# Side-chain edits in a minibinder against an Smr/MutS family protein

The target is an Smr/MutS family protein from Beijerinckiaceae, or possibly one domain of it.

Target sequence: MIDLHGLRRQEAFIALRHFLSRAQRDGARLVLVVTGKGERGGAEDAESGVLRRNVPHWLRAAEYNAIVVGFEEATRSHGGAGALYVRLRRRDRAPRGMQSP

Starting binder sequence: SIPEARRLIKELREALRTGDRSGFIRLMNALMRIIQRLIDAEDEGELSEEEKRALAEIVRKTMDLALAYAEKFANQ

Folding the sequences together gives this model.
């Protein structure tokens, strides 16, 4: 899980890229990304609203084609989801099943 | 294992109740490792129908916990 809430946009972008690349290398298939809801009227909420809107766009960029299979928001009943789950493309599928005689 | 994942879900709810942010992150990382193994087993056709339903429930509860974390710590 990575928590991006409260990070500035540039910091969140860098942190997310590093986290997803590392998680893929470590064999993760599903990860959780917290962006925050952005519903409260404060500077912190404004930054979270920016992240909530931008993170999906970042995940669609071509640079993630080798890493991200897809993503889904949590429920919209909670004010437009402050969290995503992201499915990762496996880099190496052969070793996990090879040792089964 | 499914029982271990369910136990971690209970511990995560307690960490939320007590405001233990670092404990929540540590417990969530442990839970995600178990979920990853279960997803791999599902992909290989190694889970029963009952185990597949339990995994779906565990993933859903895990997402609810992440959302509750954001609401408690990220918006205050």
């Amino acid at each position: 899980m990575i928590d991006l809430h409260g990070l500035r946009r540039q910091e969140a972008f860098i942190a997310l890229r590093h986290f997803l690349s590392r998680a893929q290398r470590d064999g993760a298939r599903l990860v959780l990304v917290v962006t925050g809801k952005g519903e409260r009227g404060g500077a912190e909420d404004a930054e979270s609203g920016v992240l909530r809107r931008n993170v999906p766009h970042w995940l669609r960029a071509a640079e993630y084609n080798a890493i991200v299979v897809g993503f889904e928001e949590a429920t919209r009943s909670h004010g437009g989801a402050g969290a995503l789950y992201v499915r990762l493309r496996r880099r190496d599928r052969a070793p996990r099943g090879m040792q089964s005689p | 294992s499914i029982p271990e994942a369910r136990r971690l879900i209970k511990e995560l709810r307690e960490a939320l109740r007590t405001g233990d942010r670092s404990g929540f992150i540590r417990l969530m990382n442990a839970l995600m490792r178990i979920i990853q193994r279960l997803i791999d087993a599902e992909d290989e056709g190694e889970l029963s129908e009952e185990e597949k339903r339990a995994l779906a429930e565990i993933v859903r509860k895990t997402m609810d916990l992440a959302l509750a974390y954001a609401e408690k710590f990220a918006n205050q």

All structures and binding effects below are computed predictions, and none is measured.

Candidate 1 changes binder glutamine 36 to tryptophan, aspartate 43 to tyrosine and asparagine 75 to glutamate. In the parent, helix 2 rests Gln36 against target Ala28 and pairs Asp43 with target Arg29, while Asn75 in helix 3 grazes target Lys37, Arg40 and Asp45. The edits are predicted to destabilize the complex. No reliable placement emerges, perhaps because of the added bulk or lost salt bridge.

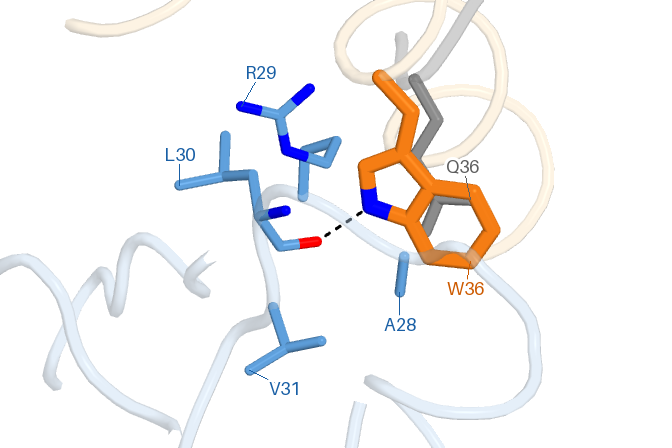
Glutamine 36 to tryptophan near target Ala28 to Val31, with the old side chain gray, the new one orange and target residues blue. These views use one predicted model apiece and draw its polar contacts as dashes; only those that persist from model to model count as bonds in the text.

Candidate 2 changes asparagine 29 to valine, isoleucine 39 to proline and alanine 66 to valine. The original residues respectively brush target Met1, contact Arg29 and lie against Leu32. The result is a predicted loss, with the binding mode unresolved. Proline may disrupt helix 2, though the valines could also contribute.

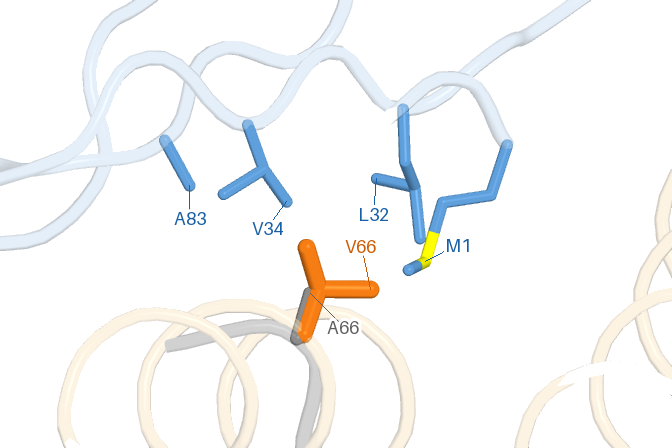
Alanine 66 to valine, overlaid on the parent's pose, with target Met1, Leu32, Val34 and Ala83.

Candidate 3 makes three edits in helix 3: methionine 63 to lysine, leucine 67 to glutamine and alanine 74 to aspartate. Met63 touches target Ala74 and Tyr85, Leu67 touches target Ala74 and Gly82, and the binder's own Ala74 meets target His5. Predicted stability is essentially unchanged, and the parent stays. Lys63 adds a salt bridge to target Glu72, Gln67 hydrogen-bonds to the target backbone at Gly80 and Gly82, and Asp74 shifts to target Gly36 and Lys37. The new bonds may only repay the cost of shielding polar groups from water.

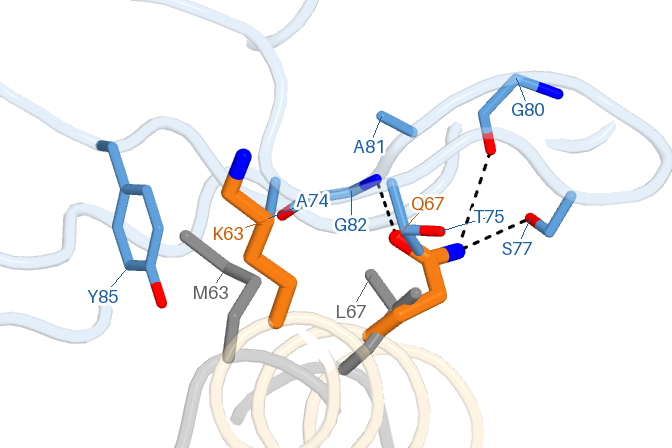
Leucine 67 to glutamine and methionine 63 to lysine, with target Ala74, Gly80, Gly82 and Tyr85.

Candidate 4 changes methionine 32 to lysine, tyrosine 69 to phenylalanine and phenylalanine 73 to leucine. Met32 covers target Leu30 and Leu32, Tyr69 contacts target Met1 and hydrogen-bonds to Asp3, and Phe73 skims target His5. It underperforms in silico and cannot be placed with confidence. A charge against the target's leucines is probably costly, as may be the loss of the tyrosine hydroxyl.

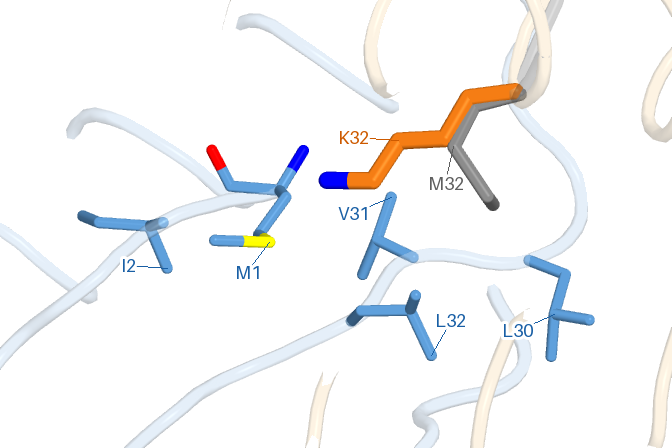
Methionine 32 to lysine, overlaid on the parent's pose, with target Met1, Leu30 and Leu32.

Candidate 5 changes phenylalanine 24 to leucine, glutamine 36 to glutamate and leucine 67 to phenylalanine. These positions face target Met1, Ala28 and the Ala74/Gly82 pair, respectively. Destabilization is predicted, and the pose is uncertain. A ring may fit poorly against the target's glycine-rich loop, but the edits cannot be separated.

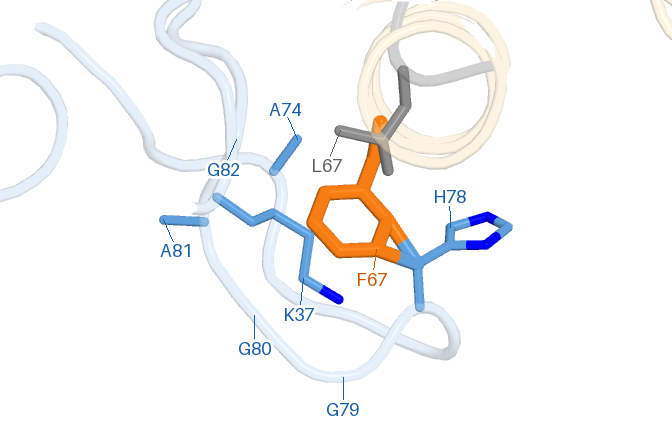
Leucine 67 to phenylalanine, with target Lys37, Ala74 and His78 to Gly82.

Candidate 6 changes methionine 63 to leucine, leucine 67 to asparagine and asparagine 75 to histidine. Met63 and Leu67 share target Ala74 and reach Tyr85 and Gly82, respectively, while Asn75 lies loosely near target Lys37. A large predicted gain makes this the new parent. Leu63 now spans target Ala74, Ala83, Leu84 and Tyr85, and Asn67 hydrogen-bonds to the backbone of target Gly82. His75 meets target Glu39, and binder Ala70 settles against target Gly82. Fuller nonpolar packing beside a short amide plausibly suits this junction of strand and loop.

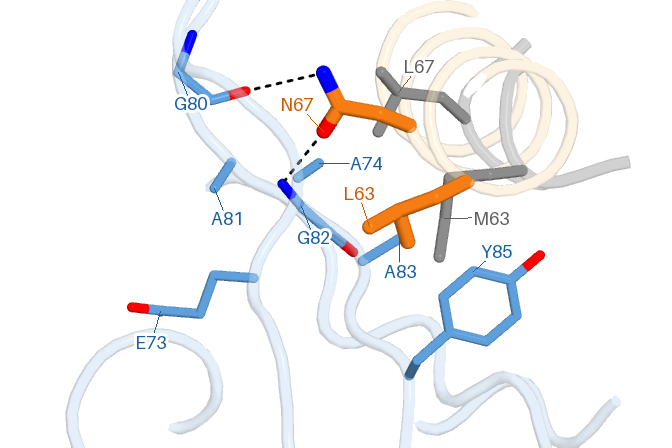
Leucine 67 to asparagine and methionine 63 to leucine, with target Ala74, Gly82, Ala83 and Tyr85.

Candidate 7 changes only aspartate 43 to glutamate, at the salt bridge with target Arg29. The edit is predicted to stabilize the complex and is carried forward. Glu43 pairs with both target Arg29 and Arg90, and binder Gln36 gains a hydrogen bond to the backbone of target Gly27. The extra methylene probably gives the same charge better reach.

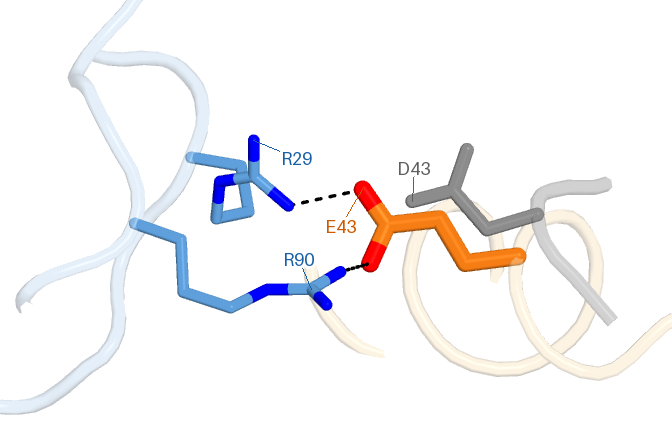
Aspartate 43 to glutamate, with target Arg29 and Arg90.

Candidate 8 changes arginine 21 to histidine, asparagine 67 to leucine and alanine 74 to threonine. In the parent, Arg21 pairs with target Asp3, Asn67 bonds to the backbone of target Gly82, and binder Ala74 touches target His5. The predicted loss is large. Thr74 still meets target His5, but His21 makes no lasting contact and Leu67 only leans on target Gly82. Losing both polar links is the likely cause.

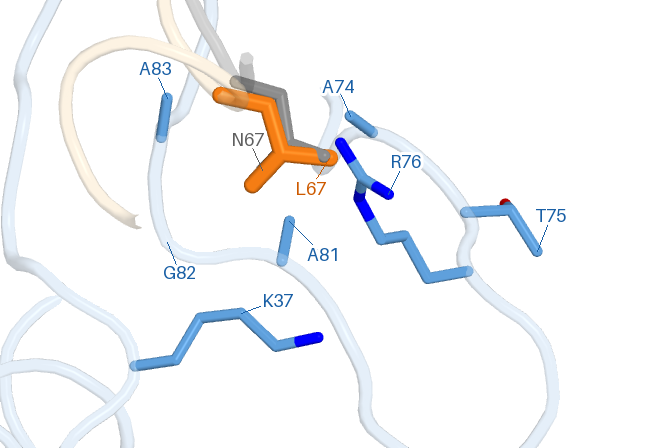
Asparagine 67 to leucine, with target Ala74 to Arg76 and Ala81 to Ala83.

Candidate 9 changes asparagine 29 to aspartate, glutamine 36 to phenylalanine and leucine 63 to isoleucine. Asn29 hydrogen-bonds to the target backbone at Met1, and Gln36 does so at Gly27 and Arg29, while Leu63 sits on the target's Ala83 to Tyr85 strand. It underperforms badly in silico, with no dependable pose. Neither aspartate nor phenylalanine can donate a side-chain hydrogen bond, which may explain part of this.

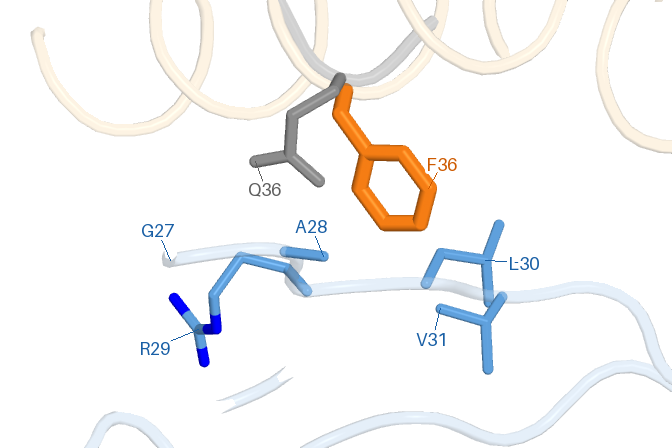
Glutamine 36 to phenylalanine, overlaid on the parent's pose, with target Gly27 to Val31.

Candidate 10 changes glutamate 44 to arginine, at a helix 2 position with no persistent target contact. The edit is neutral in silico and is not kept. Arg44 also stays clear of the target, which probably explains why charge reversal is tolerated, although binder Gln36 loses its packing against target Arg29.

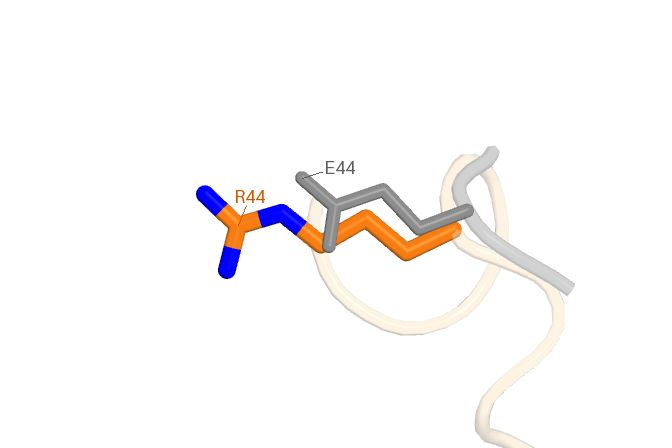
Glutamate 44 to arginine, with no target residue near enough to draw.

Candidate 11 changes glutamate 43 to leucine, alanine 66 to serine and tyrosine 69 to asparagine. Glu43 engages target Arg29 and Arg90, Ala66 abuts target Leu32, and Tyr69 bonds to target Asp3 and touches Val34. Strong destabilization is predicted, and the binder finds no settled position. Leucine cannot form the salt bridges, and the other edits probably weaken nonpolar packing.

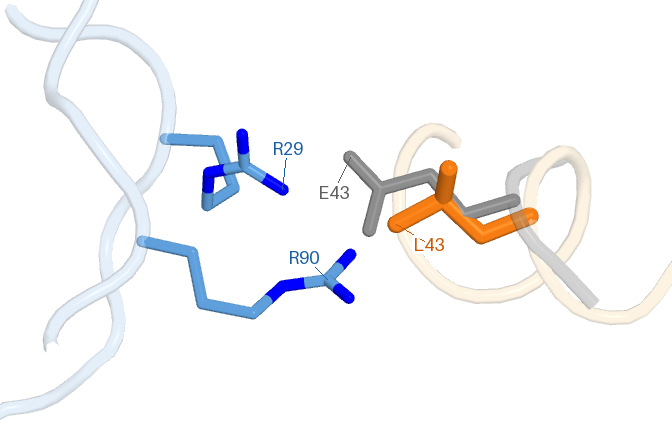
Glutamate 43 to leucine, overlaid on the parent's pose, with target Arg29 and Arg90.

Candidate 12 changes asparagine 29 to glutamine, glutamine 36 to lysine and tyrosine 69 to phenylalanine. The original residues hydrogen-bond to target Met1, Gly27/Arg29 and Asp3, respectively. A large predicted loss follows. Gln29 disengages, Lys36 only grazes target Gly27, and Phe69 retains just the contact with target Val34. All these positions lose their hydrogen bonds, suggesting that side-chain length and donor placement matter here.

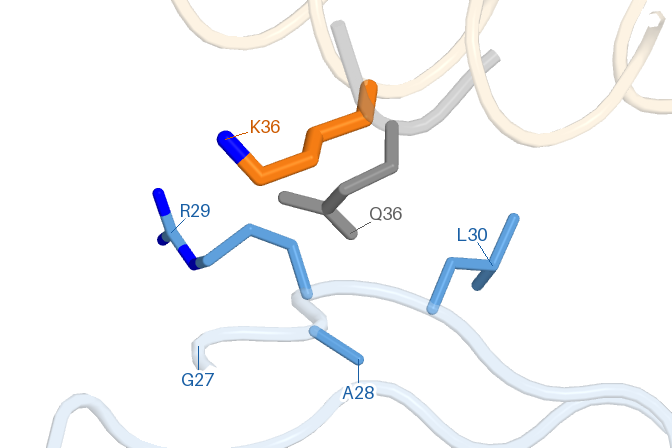
Glutamine 36 to lysine, with target Gly27 to Leu30.

Candidate 13 changes glutamate 43 to aspartate, leucine 63 to histidine and asparagine 67 to leucine. The parent uses these positions to reach the target's Arg29/Arg90 pair, Ala83 to Tyr85 strand and Gly82 backbone. The set is predicted to destabilize the complex severely, leaving its geometry unresolved. It undoes the favorable edit of candidate 7, removes an amide and puts a polar ring on a largely nonpolar patch, any of which may contribute.

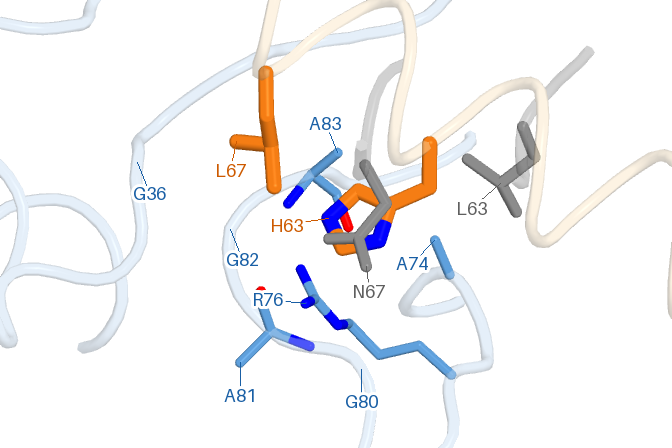
Leucine 63 to histidine and asparagine 67 to leucine, with target Ala74 and Gly80 to Ala83.

Candidate 14 changes glutamine 36 to tyrosine, isoleucine 39 to tryptophan and alanine 70 to tyrosine. Gln36 and Ile39 lie along target Gly27 to Leu30, and Ala70 faces target Gly82. This candidate falls far below the parent in silico and yields no trustworthy pose. The aromatic rings may be too large for such close approaches to the target backbone.

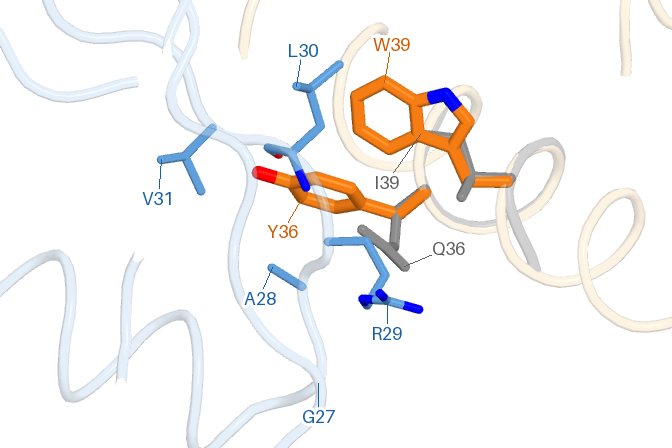
Glutamine 36 to tyrosine and isoleucine 39 to tryptophan, overlaid on the parent's pose, with target Gly27 to Val31.

Candidate 15 changes leucine 63 to alanine, tyrosine 69 to aspartate and alanine 74 to histidine. Leu63 covers target Ala74 and Ala83 to Tyr85, Tyr69 contacts target Asp3 and Val34, and binder Ala74 meets target His5. The predicted loss is again large, and placement is unreliable. Ala63 probably leaves a gap, and Asp69 may repel target Asp3.

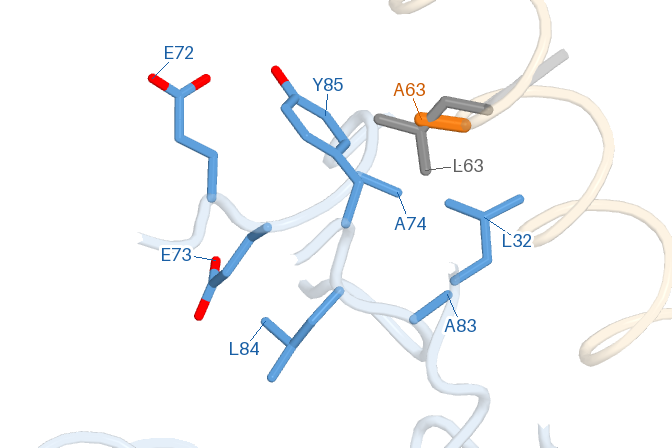
Leucine 63 to alanine, with target Leu32, Glu72 to Ala74 and Ala83 to Tyr85.

Candidate 16 changes leucine 63 to methionine, asparagine 67 to proline and histidine 75 to asparagine. The first two positions contact target Ala74 and the Gly82 to Tyr85 stretch, while His75 now rests on target Lys37. It underperforms by a wide margin in silico. Asn75 bonds to the backbone of target Lys37, but Met63 keeps only target Tyr85, Pro67 loses the hydrogen bond, and several helix 2 contacts disappear. Proline may also distort helix 3.

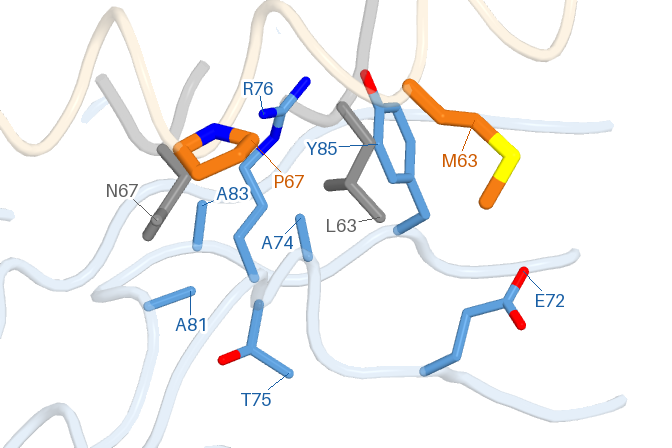
Leucine 63 to methionine and asparagine 67 to proline, with target Ala74, Ala81, Ala83 and Tyr85.

Candidate 17 changes only asparagine 67 to leucine, where the amide touches target Ala74 and bonds to the Gly82 backbone. This alone is predicted to destabilize the complex strongly. Leu67 contacts target Ala74, Arg76 and Ala81 but cannot form the bond. Binder Asp40 gains a salt bridge with target Arg29, while binder Met28 loses target Met1 and binder Ile39 loses target Arg29 and Leu30. Asn67 thus appears to help position the whole binder, and it may account for much of the predicted gain in candidate 6.

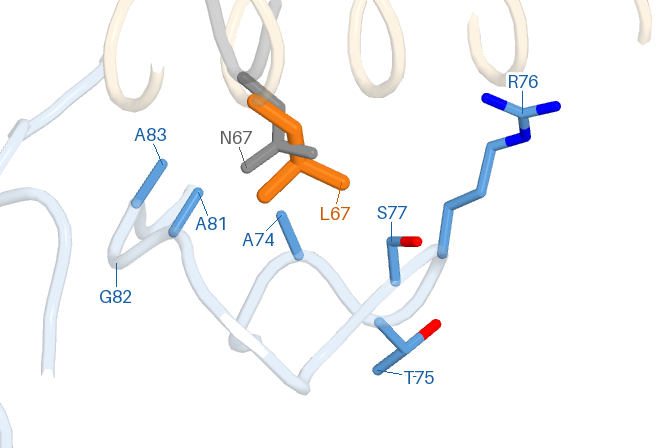
Asparagine 67 to leucine, with target Ala74 to Ser77 and Ala81 to Ala83.

Candidate 18 changes isoleucine 25 to valine, glutamine 36 to asparagine and alanine 74 to serine. Ile25 touches target Met1, Gln36 bonds to the target backbone at Gly27 and Arg29, and binder Ala74 meets target His5. It outperforms the parent in silico and replaces it. Val25 keeps its contact, Asn36 bonds to the backbone of target Arg29 and Leu30, and Ser74 only brushes target Gly36. The shorter amide may fit the start of the target strand better, although no candidate tests it alone.

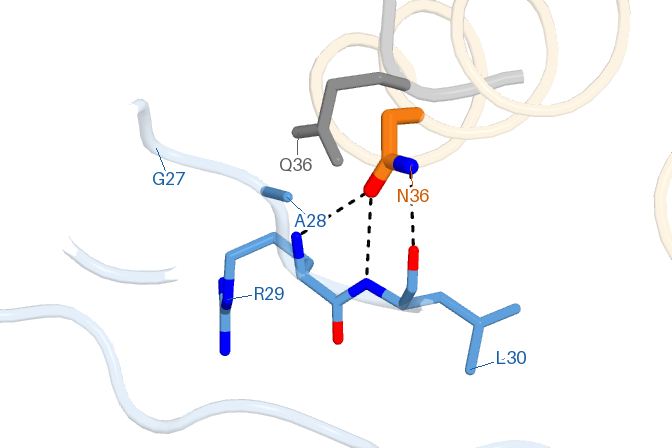
Glutamine 36 to asparagine, with target Gly27 to Leu30.

Candidate 19 changes glutamate 71 to lysine, at a helix 3 position that forms a salt bridge with target Lys37. No appreciable change is predicted, so the parent is retained. Lys71 still lies against target Lys37 and hydrogen-bonds to target Ser77. Either the new bond compensates or the salt bridge contributes little.

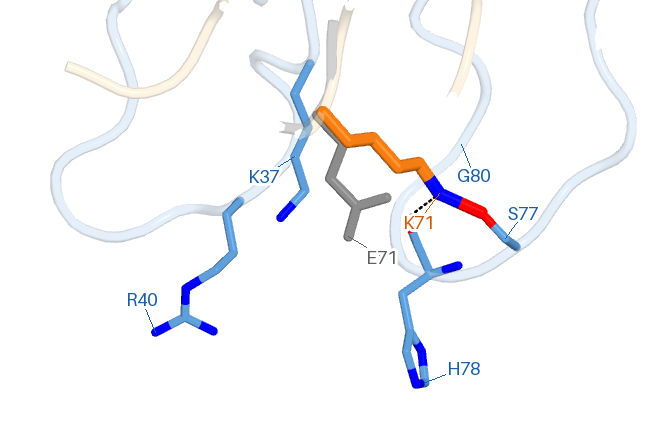
Glutamate 71 to lysine, with target Lys37, Arg40 and Ser77.

The best design is candidate 18, which carries Val25, Asn36, Glu43, Leu63, Asn67, Ser74 and His75. It far outperforms the starting binder in silico, and its interface is predicted with confidence.

Final binder sequence: SIPEARRLIKELREALRTGDRSGFVRLMNALMRIINRLIDAEEEGELSEEEKRALAEIVRKTLDLANAYAEKFSHQ

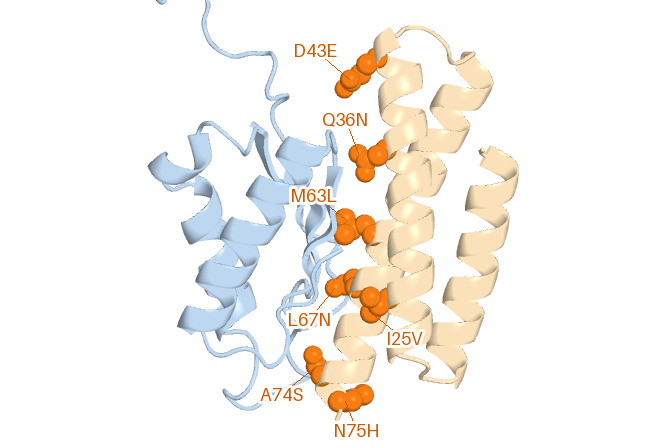
The final complex, with the target pale blue, the binder pale orange and side chains that differ from the start shown as orange spheres.

For this target, the predictions favor a nonpolar center flanked by short amides that bond to the target backbone. Binder Val25, Met28, Met32, Ile39, Val59, Leu63 and Ala66 together cover target Met1, Leu30 to Leu32 and Ala83 to Tyr85. Around them, binder Asn29, Asn36 and Asn67 bond to the target backbone at Met1, Arg29/Leu30 and Gly82, respectively. Charged partners complete the interface, with binder Arg21 facing target Asp3 and binder Glu43 facing target Arg29.

Single edits give the firmest evidence, favoring asparagine over leucine at binder position 67 and glutamate over aspartate at 43, while charge reversal at 44 or 71 makes little difference. Combined edits more tentatively favor leucine at 63, an amide at 36 and a small residue at 70. They also suggest retaining Tyr69, although it is not among the final design's main contacts. The predictions argue against proline within the helices, aromatic or charged residues at 36, a charge at 32 and nonpolar replacements for the backbone-binding amides.